The target is the SEA domain of rat interphotoreceptor matrix proteoglycan 1.

Target sequence: SEEKVEFSISLPNHRFKAELTNSRSPYYQELVGQSQLQLQKIFKKLPGFGEIRVLGFRPKKEEDGSSSTEIQLMAIFKRDHAESKGPESDLLSLDSNKIERERIHHGAIEDKQPEAYLTAADL

Starting nanobody, numbered sequentially along the chain: QVQLVESGGGLVQPGGSLRLSCAASGFTFSKHYMTWVRQAPGKGPEWIADIKGDSPTIRDDSTKGRFTISRDNAKNTLYLQMTSLKPEDTALYYCTAELPVKGLPGFYRVYRGPGTQVTVSS

Modelled complex:
């Protein structure tokens, strides 16, 4: 069976664009794909991890009055009573700084324009 | 253990008013981003409103001017005041809370309650 856990990720350096309110826009679809690809690579180390599904984006107000992007997502895990301590405990096994540094150094070489994907500051 | 429990739904005639409540426990209520979401049968979820600290925002244009989100930190309760209700407002309404994931800056676990049904019918 599957366990579904909802997360959100704040991207304070990624300005929210109005196209993200329309799931049919090319920009929305491109950002979903890029986000799912990058997040899948990060989450694949978690016990029982199956997949990430991006549910959408919403604006989040920052201290300077600007609106940044928040990713709404669902992470799907396969149940394994012997190996999993639960989604929050499993997420603590991630070293976000180490994973972020490795992904950004390699991802910046392979990744698209900064507006279109996650950066080290965003993670 | 995080708990969110909604109440205040029910059957109401068009033009009526309801106030929904979301009782929260298991986390520091005043510091967390809270939302109201609704979902009608056969439709996807709609993010209606959110509140960060004392700064409410209505996200759905169809409810702007009719719905107000607020919080009472002393009672650990989130509110949605609904007025001028229409049949299209019929849905399951639930609240969510975003709690930071320790050790992962920018990541939040999203919790939701079971919801309270609002039915607007003549």
């Amino acid at each position: 069976s599957e366990e579904k856990v909802e997360f959100s990720i704040s991207l304070p350096n990624h300005r929210f664009k109005a196209e993200l309110t329309n799931s049919r826009s090319p920009y929305y679809q491109e950002l979903v794909g890029q986000s799912q690809l990058q997040l899948q690579k990060i989450f694949k180390k978690l016990p029982g991890f199956g997949e990430i599904r991006v549910l959408g984006f919403r604006p989040k107000k920052e201290e300077d009055g600007s609106s940044s992007t928040e990713i709404q997502l669902m992470a799907i895990f396969k149940r394994d009573h012997a190996e999993s301590k639960g989604p929050e405990s499993d997420l603590l096994s991630l070293d976000s700084n180490k994973i972020e540094r490795e992904r950004i150094h390699h991802g910046a070489i392979e990744d698209k324009q900064p507006e279109a994907y996650l950066t080290a500051a965003d993670l | 253990q995080v708990q969110l429990v909604e109440s205040g739904g029910g059957l109401v005639q068009p033009g009526g008013s309801l106030r929904l409540s979301c009782a929260a426990s298991g986390f520091t209520f005043s510091k967390h981003y809270m939302t109201w979401v609704r979902q009608a049968p056969g439709k996807g979820p709609e993010w209606i409103a959110d509140i960060k600290g004392d700064s409410p925002t209505i996200r759905d244009d169809s409810t702007k001017g009719r719905f107000t989100i607020s919080r009472d930190n002393a009672k650990n309760t989130l509110y949605l005041q609904m007025t001028s209700l229409k049949p299209e407002d019929t849905a399951l309404y639930y609240c969510t809370a975003e709690l930071p994931v320790k050790g992962l800056p920018g990541f939040y676990r999203v919790y939701r309650g079971p919801g309270t049904q609002v039915t607007v019918s003549s």

All structures and outcomes here are computed predictions, not laboratory measurements.

In the binder's CDR3, Leu104 rests against target Leu91, Leu94 and Ser96, and Tyr111 hydrogen-bonds to target Glu88. What does L104V+Y111N do?

Predicted binding is unchanged, so the starting design remains the parent, the best design so far. Val104 lies against target Asp95 and Ile99, while Asn111 has no stable partner, suggesting that the tyrosine's hydrogen bond is dispensable.

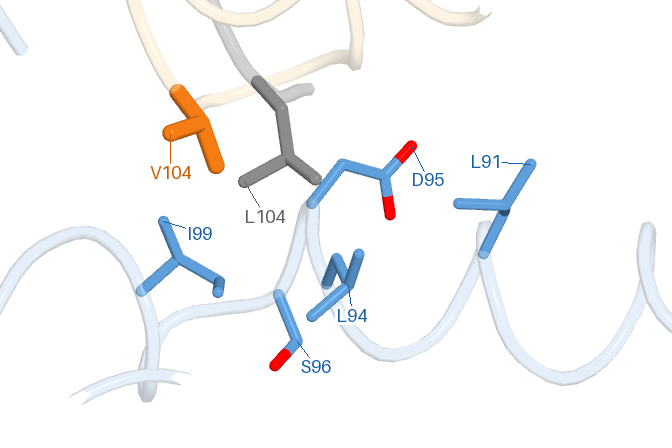
L104V, with the old side chain gray, the new one orange, and target Leu91, Leu94, Asp95, Ser96 and Ile99 blue. Here and below, any dashes link polar atoms that lie close in one sampled model; the discussion ignores those that don't recur across predictions.

Lys52 in CDR2 only grazes target Lys60. Does reversing its charge with K52E matter?

The substitution is predicted to be neutral and is not kept. Glu52 makes no lasting contact, so the position is probably too peripheral for opposite charges to pair.

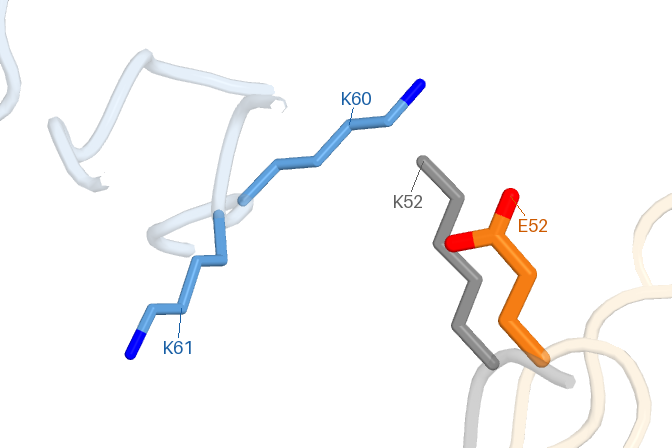
K52E beside target Lys60 and Lys61.

Binder Tyr108 pairs its backbone with that of Ser8, on a target strand. How does Y108L fare?

It underperforms in silico and is dropped. Leu108 keeps the backbone bond, but binder Arg109 loses its salt bridge to target Glu88. Leucine may favor a strand conformation less than tyrosine does, though the local contacts do not explain the result.

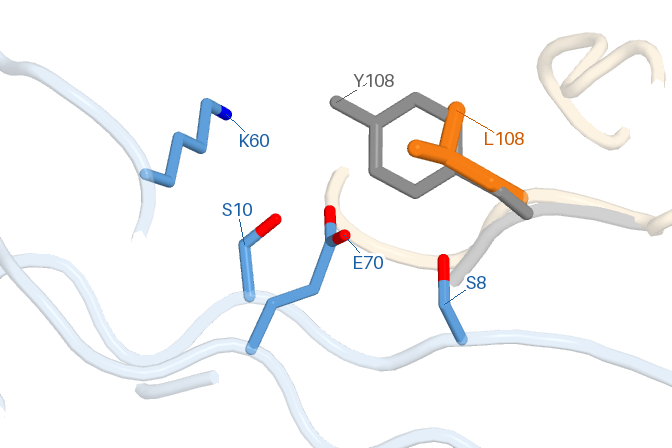
Y108L with target Ser8, Ser10, Lys60 and Glu70.

Next door in CDR3, Phe107 sits against target Ile9 and Phe43. What follows from F107L?

Predicted affinity holds steady, and the parent stays. Leu107 retains target Ile9 and exchanges Phe43 for Phe7, so this hydrophobic patch appears not to require an aromatic ring.

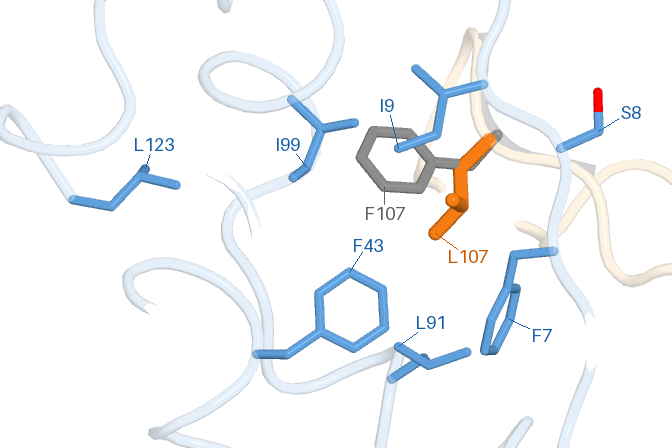
F107L among target Phe7, Ile9, Phe43 and Leu91.

Arg59 in CDR2 lies against target Pro59 and hydrogen-bonds to its backbone. What is the effect of R59M?

Predicted affinity increases, and this variant becomes the parent. Met59 contacts target Arg58 and Pro59, and binder Asp50 gains a salt bridge to that arginine. Removing a positive charge near target Arg58, while keeping a long side chain for packing, plausibly outweighs the lost hydrogen bond.

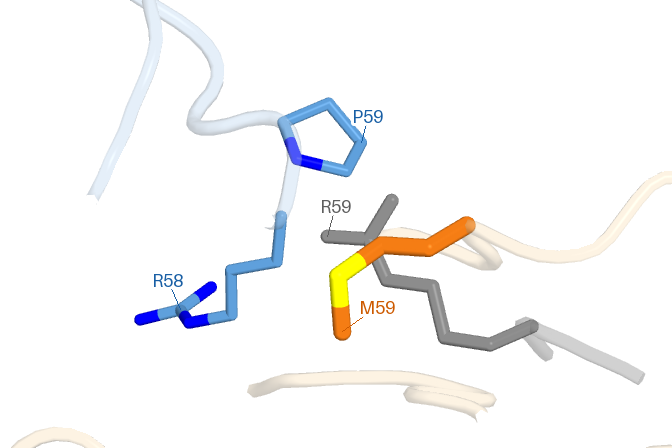
R59M beside target Arg58 and Pro59.

Glu98 in CDR3 hydrogen-bonds to target Ser8 and forms a salt bridge with Arg58, close to the target's like-charged Glu70. Binder Tyr108 pairs with the Ser8 backbone. What happens with E98Y+Y108T?

Predicted binding is slightly improved, and both substitutions are carried forward. Tyr98 leans on target Ser8 and hydrogen-bonds to Arg58 and Gln72, while Thr108 preserves the backbone pairing. Relief of repulsion from Glu70 could help, as could threonine's preference for strands, but this trial cannot separate them.

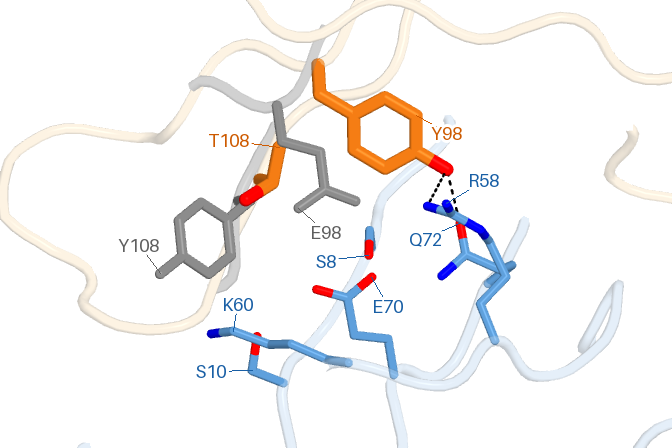
E98Y+Y108T with target Ser8, Ser10, Arg58, Glu70 and Gln72.

Binder Tyr98 now engages target Ser8, Arg58 and Gln72, and binder Leu104 meets the helical target residues Leu91 and Leu92. How does Y98Q+L104K compare?

It is expected to be a slightly weaker binder and is set aside. Gln98 only brushes target Arg58 and Glu70. Lys104 still touches target Leu92 and hydrogen-bonds to Ser96 and the backbones of Leu92 and Leu94. These bonds may not repay the packing lost at binder position 98 and at framework Pro45 and Trp47.

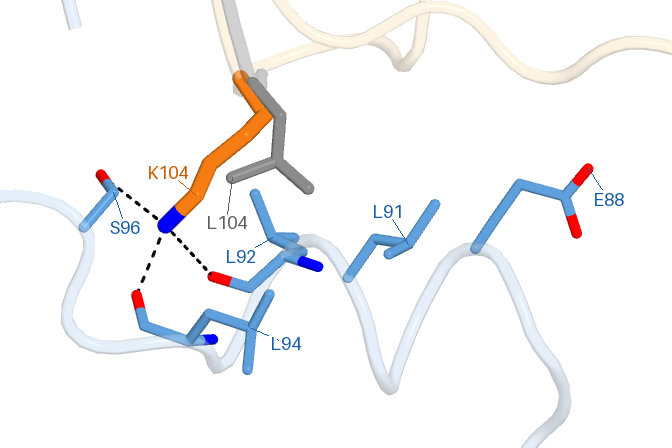
L104K with target Glu88, Leu91, Leu92, Leu94 and Ser96.

Binder Gly106 and Thr108 pair with the backbones of target Ser10 and Ser8, respectively. What comes of G106M+T108E?

The pair is predicted to be neutral, leaving the parent in place. Both backbone bonds survive. Met106 reaches target Ile9, Ile99, Asp122 and Leu123, while Glu108 approaches target Glu70, so added packing and charge repulsion may cancel.

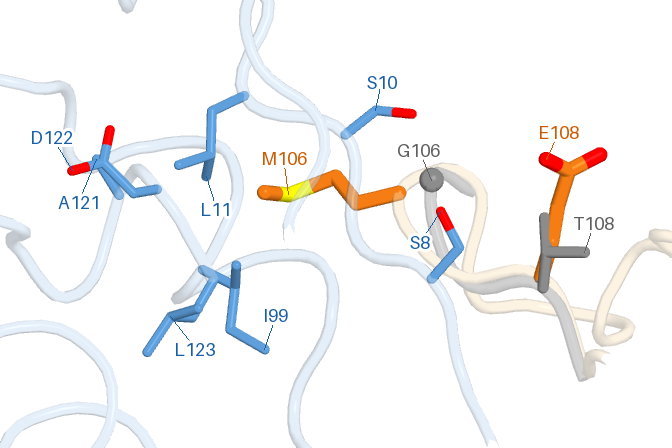
G106M+T108E with target Ser8, Ser10, Ile99, Asp122 and Leu123.

Arg109 in CDR3 lies along target Val5, Phe7 and Glu88, forming a salt bridge with the last. Binder Leu104 touches target Leu91 and Leu92. What does L104I+R109K do?

Predicted affinity decreases, and neither substitution is kept. The binder shifts on the target, and Ile104 moves to target Leu94 and Ile99. Lys109 retains the salt bridge but loses Phe7. Charge alone may not reproduce arginine's fit, although the isoleucine could share responsibility.

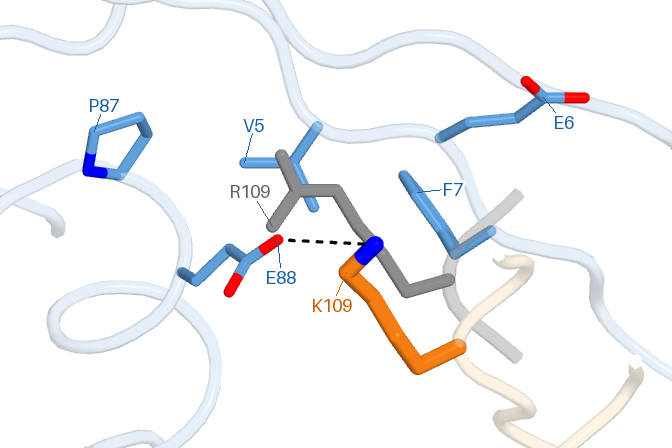
R109K with target Val5, Phe7, Pro87 and Glu88.

Binder Pro105 has no consistent target contact, and Gly106 bonds to the backbone of target Ser10. How do the larger side chains of P105Y+G106L fare?

Predicted binding is unchanged, as is the parent. Tyr105 meets target Leu118 and Leu123, and Leu106 adds target Asn97 and Glu100 while keeping its backbone bond. There seems to be room for bulk here, but little reward for it.

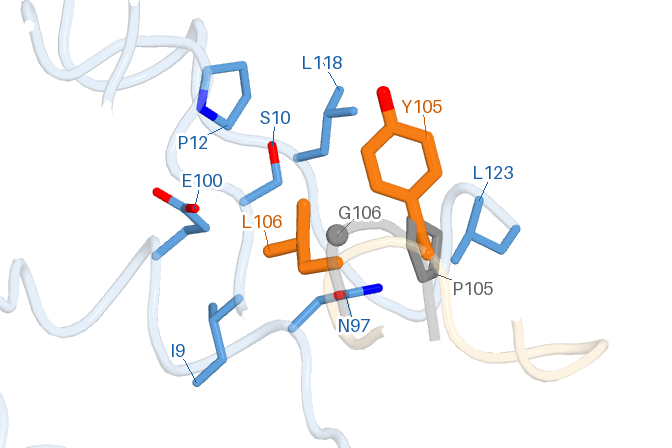
P105Y+G106L with target Ser10, Asn97, Glu100, Leu118 and Leu123.

What about G106S+R109I, which alters both the glycine paired with target Ser10 and the arginine that spans target Val5, Phe7 and Glu88?

The variant matches the parent in silico and is not adopted. Ser106 keeps the backbone bond and adds a hydrogen bond to target Arg103. Ile109 settles against target Pro87, Glu88 and Leu91. The salt bridge to Glu88 thus appears replaceable, perhaps because these new contacts compensate.

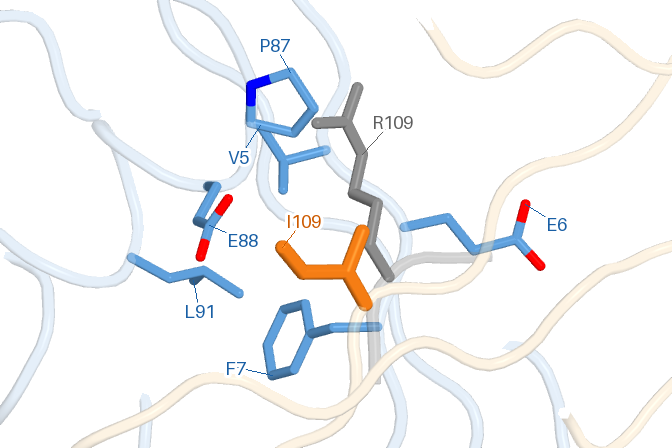
R109I with target Val5, Phe7, Pro87, Glu88 and Leu91.

Binder Tyr98 rests on target Ser8 and hydrogen-bonds to Arg58 and Gln72. Does Y98W make a difference?

Predicted affinity stays about the same, so tyrosine remains. Trp98 covers the same target residues without those hydrogen bonds, suggesting that a broader ring can make up for them through packing.

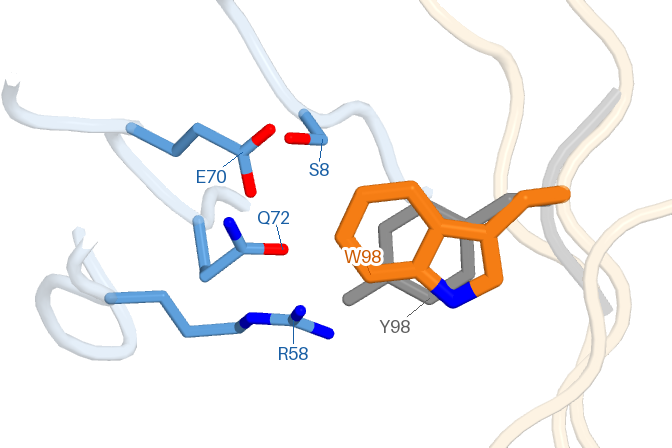
Y98W with target Ser8, Arg58, Glu70 and Gln72.

What happens when R109Y alone replaces the binder arginine that touches target Val5 and Phe7 and pairs with Glu88?

The substitution is predicted to be deleterious and is discarded. Tyr109 contacts target Val5 and Leu91 and hydrogen-bonds to the Glu88 backbone. The binder changes position, and framework Pro45 and Trp47 leave target Leu55. Since the isoleucine variant also lacks the salt bridge, poor accommodation of the rigid ring is a likelier cause than lost charge alone.

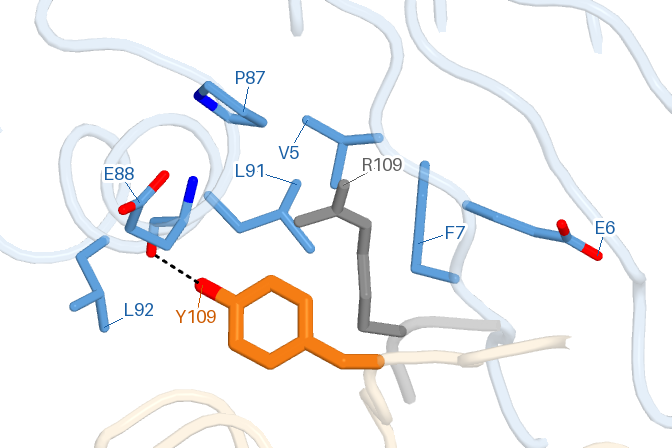
R109Y with target Val5, Phe7, Glu88 and Leu91.

Tyr33 in CDR1 lies against target Arg58 and hydrogen-bonds to it, while binder Met59 touches target Pro59. What is the result of Y33E+M59R?

This variant slightly outperforms the parent in silico and takes its place. Glu33 forms a salt bridge with target Arg58, as binder Asp50 loses its own. The restored Arg59 regains its bond to the target Pro59 backbone, though it sits near the positive Arg58. The new acid may offset that repulsion, which would explain why arginine is acceptable now although its removal was favored earlier. Neither substitution is tested alone in this parent.

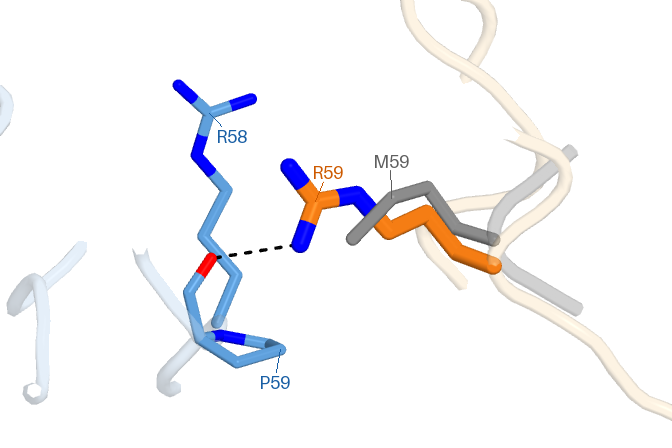
M59R beside target Arg58 and Pro59.

Binder Glu33 pairs with target Arg58. Val110 in CDR3 bonds to the backbone of target Glu6 and nestles against Glu6, Phe7 and Ser8. How does E33Y+V110A compare?

It is expected to be a far weaker binder, and the parent stands. Tyr33 again touches and hydrogen-bonds to Arg58. Ala110 keeps the backbone bond but no longer reaches Phe7 or Ser8. Lost strand packing probably matters, but binder Arg59 also loses the acid that may balance its charge, so the drop cannot be assigned to alanine alone.

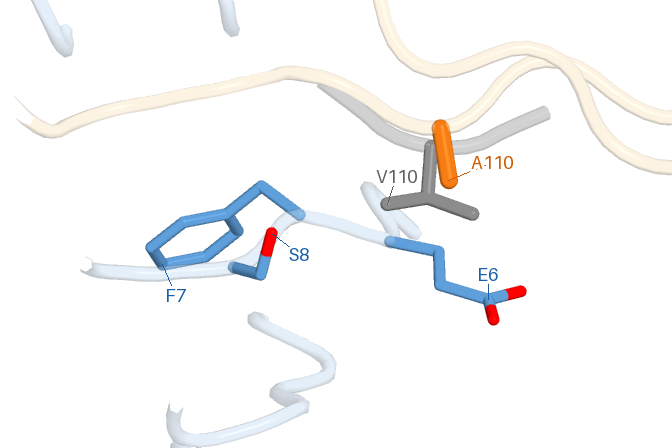
V110A against target Glu6, Phe7 and Ser8.

Binder Gly103 and Pro105 make only glancing contact with target Leu92 and His105, respectively. What does G103D+P105Q do?

Predicted binding is reduced, and the pair is dropped. The backbones of Asp103 and Gln105 hydrogen-bond to target Asp95 and His105, but the two aspartates sit close together, and binder Leu104 loses target Leu91. Repulsion may be responsible, or replacing glycine and proline may disturb the loop's shape.

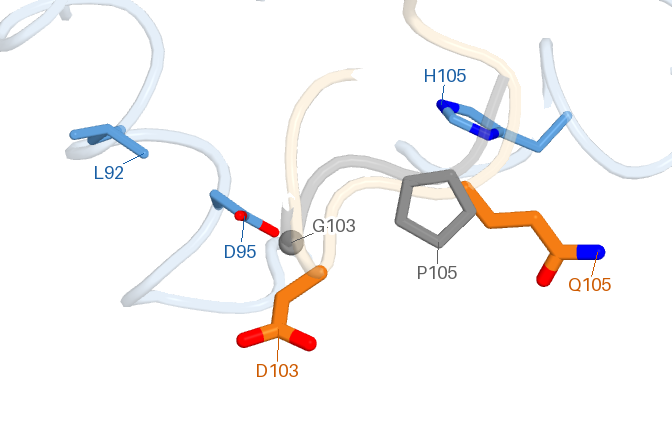
G103D+P105Q with target Leu92, Asp95 and His105.

Binder Tyr98 contacts target Ser8, Arg58 and Gln72, and binder Gly106 pairs with target Ser10. What follows from adding positive charges through Y98K+G106R?

Predicted affinity is essentially unchanged, and the parent is retained. Lys98 forms a salt bridge with target Glu70 but lies near Arg58, so attraction and repulsion may balance. Arg106 keeps the backbone bond and extends to target Pro12, Asp122 and Leu123.

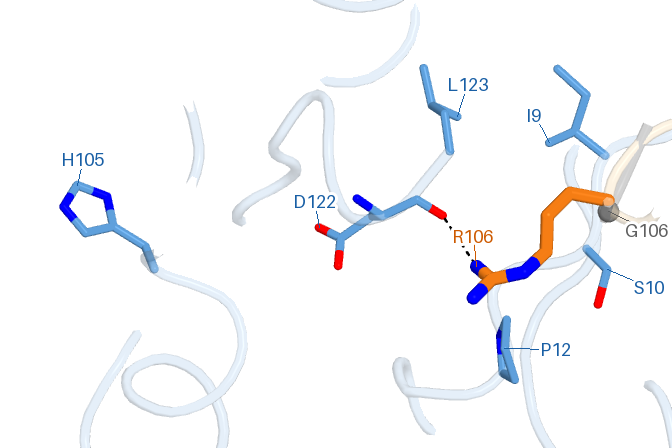
G106R with target Ser10, Pro12, Asp122 and Leu123.

The best design overall carries Y33E+E98Y+Y108T, with position 59 back to arginine, and is expected to be a far stronger binder than the starting nanobody.

Final sequence: QVQLVESGGGLVQPGGSLRLSCAASGFTFSKHEMTWVRQAPGKGPEWIADIKGDSPTIRDDSTKGRFTISRDNAKNTLYLQMTSLKPEDTALYYCTAYLPVKGLPGFTRVYRGPGTQVTVSS

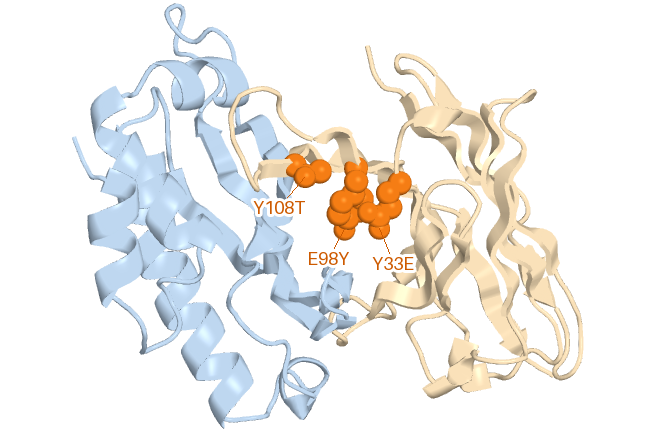
The final complex, with the target pale blue, the binder pale orange and the side chains that differ from the start as orange spheres.

The predictions favor a binder whose CDR3 runs along the target's strand, with the backbones of binder positions 106, 108 and 110 bonded to target Ser10, Ser8 and Glu6. Position 106 accepts side chains from glycine to arginine. Threonine suits 108, where leucine is disfavored, and valine at 110 supplies packing that alanine cannot. Hydrophobic residues at binder positions 104 and 107 cover the surface around target Leu91 and Ile9, and framework Trp47 lies on target Leu55, Gly56 and Gln72.

They also favor matched charges. Binder Arg109 and Arg112 pair with target Glu88 and Glu6, although isoleucine is tolerated at 109 alongside Ser106. Target Arg58 appears best served by an acidic partner such as binder Glu33, and binder position 98, between target Arg58 and Glu70, by an uncharged aromatic ring.

The predictions argue against tyrosine at binder position 109 and against arginine at 59 without the acid at 33. With less certainty, because each comes from paired substitutions, they also discourage alanine at 110, lysine at 109, glutamine at 98 together with lysine at 104, and an acid at 103 beside target Asp95.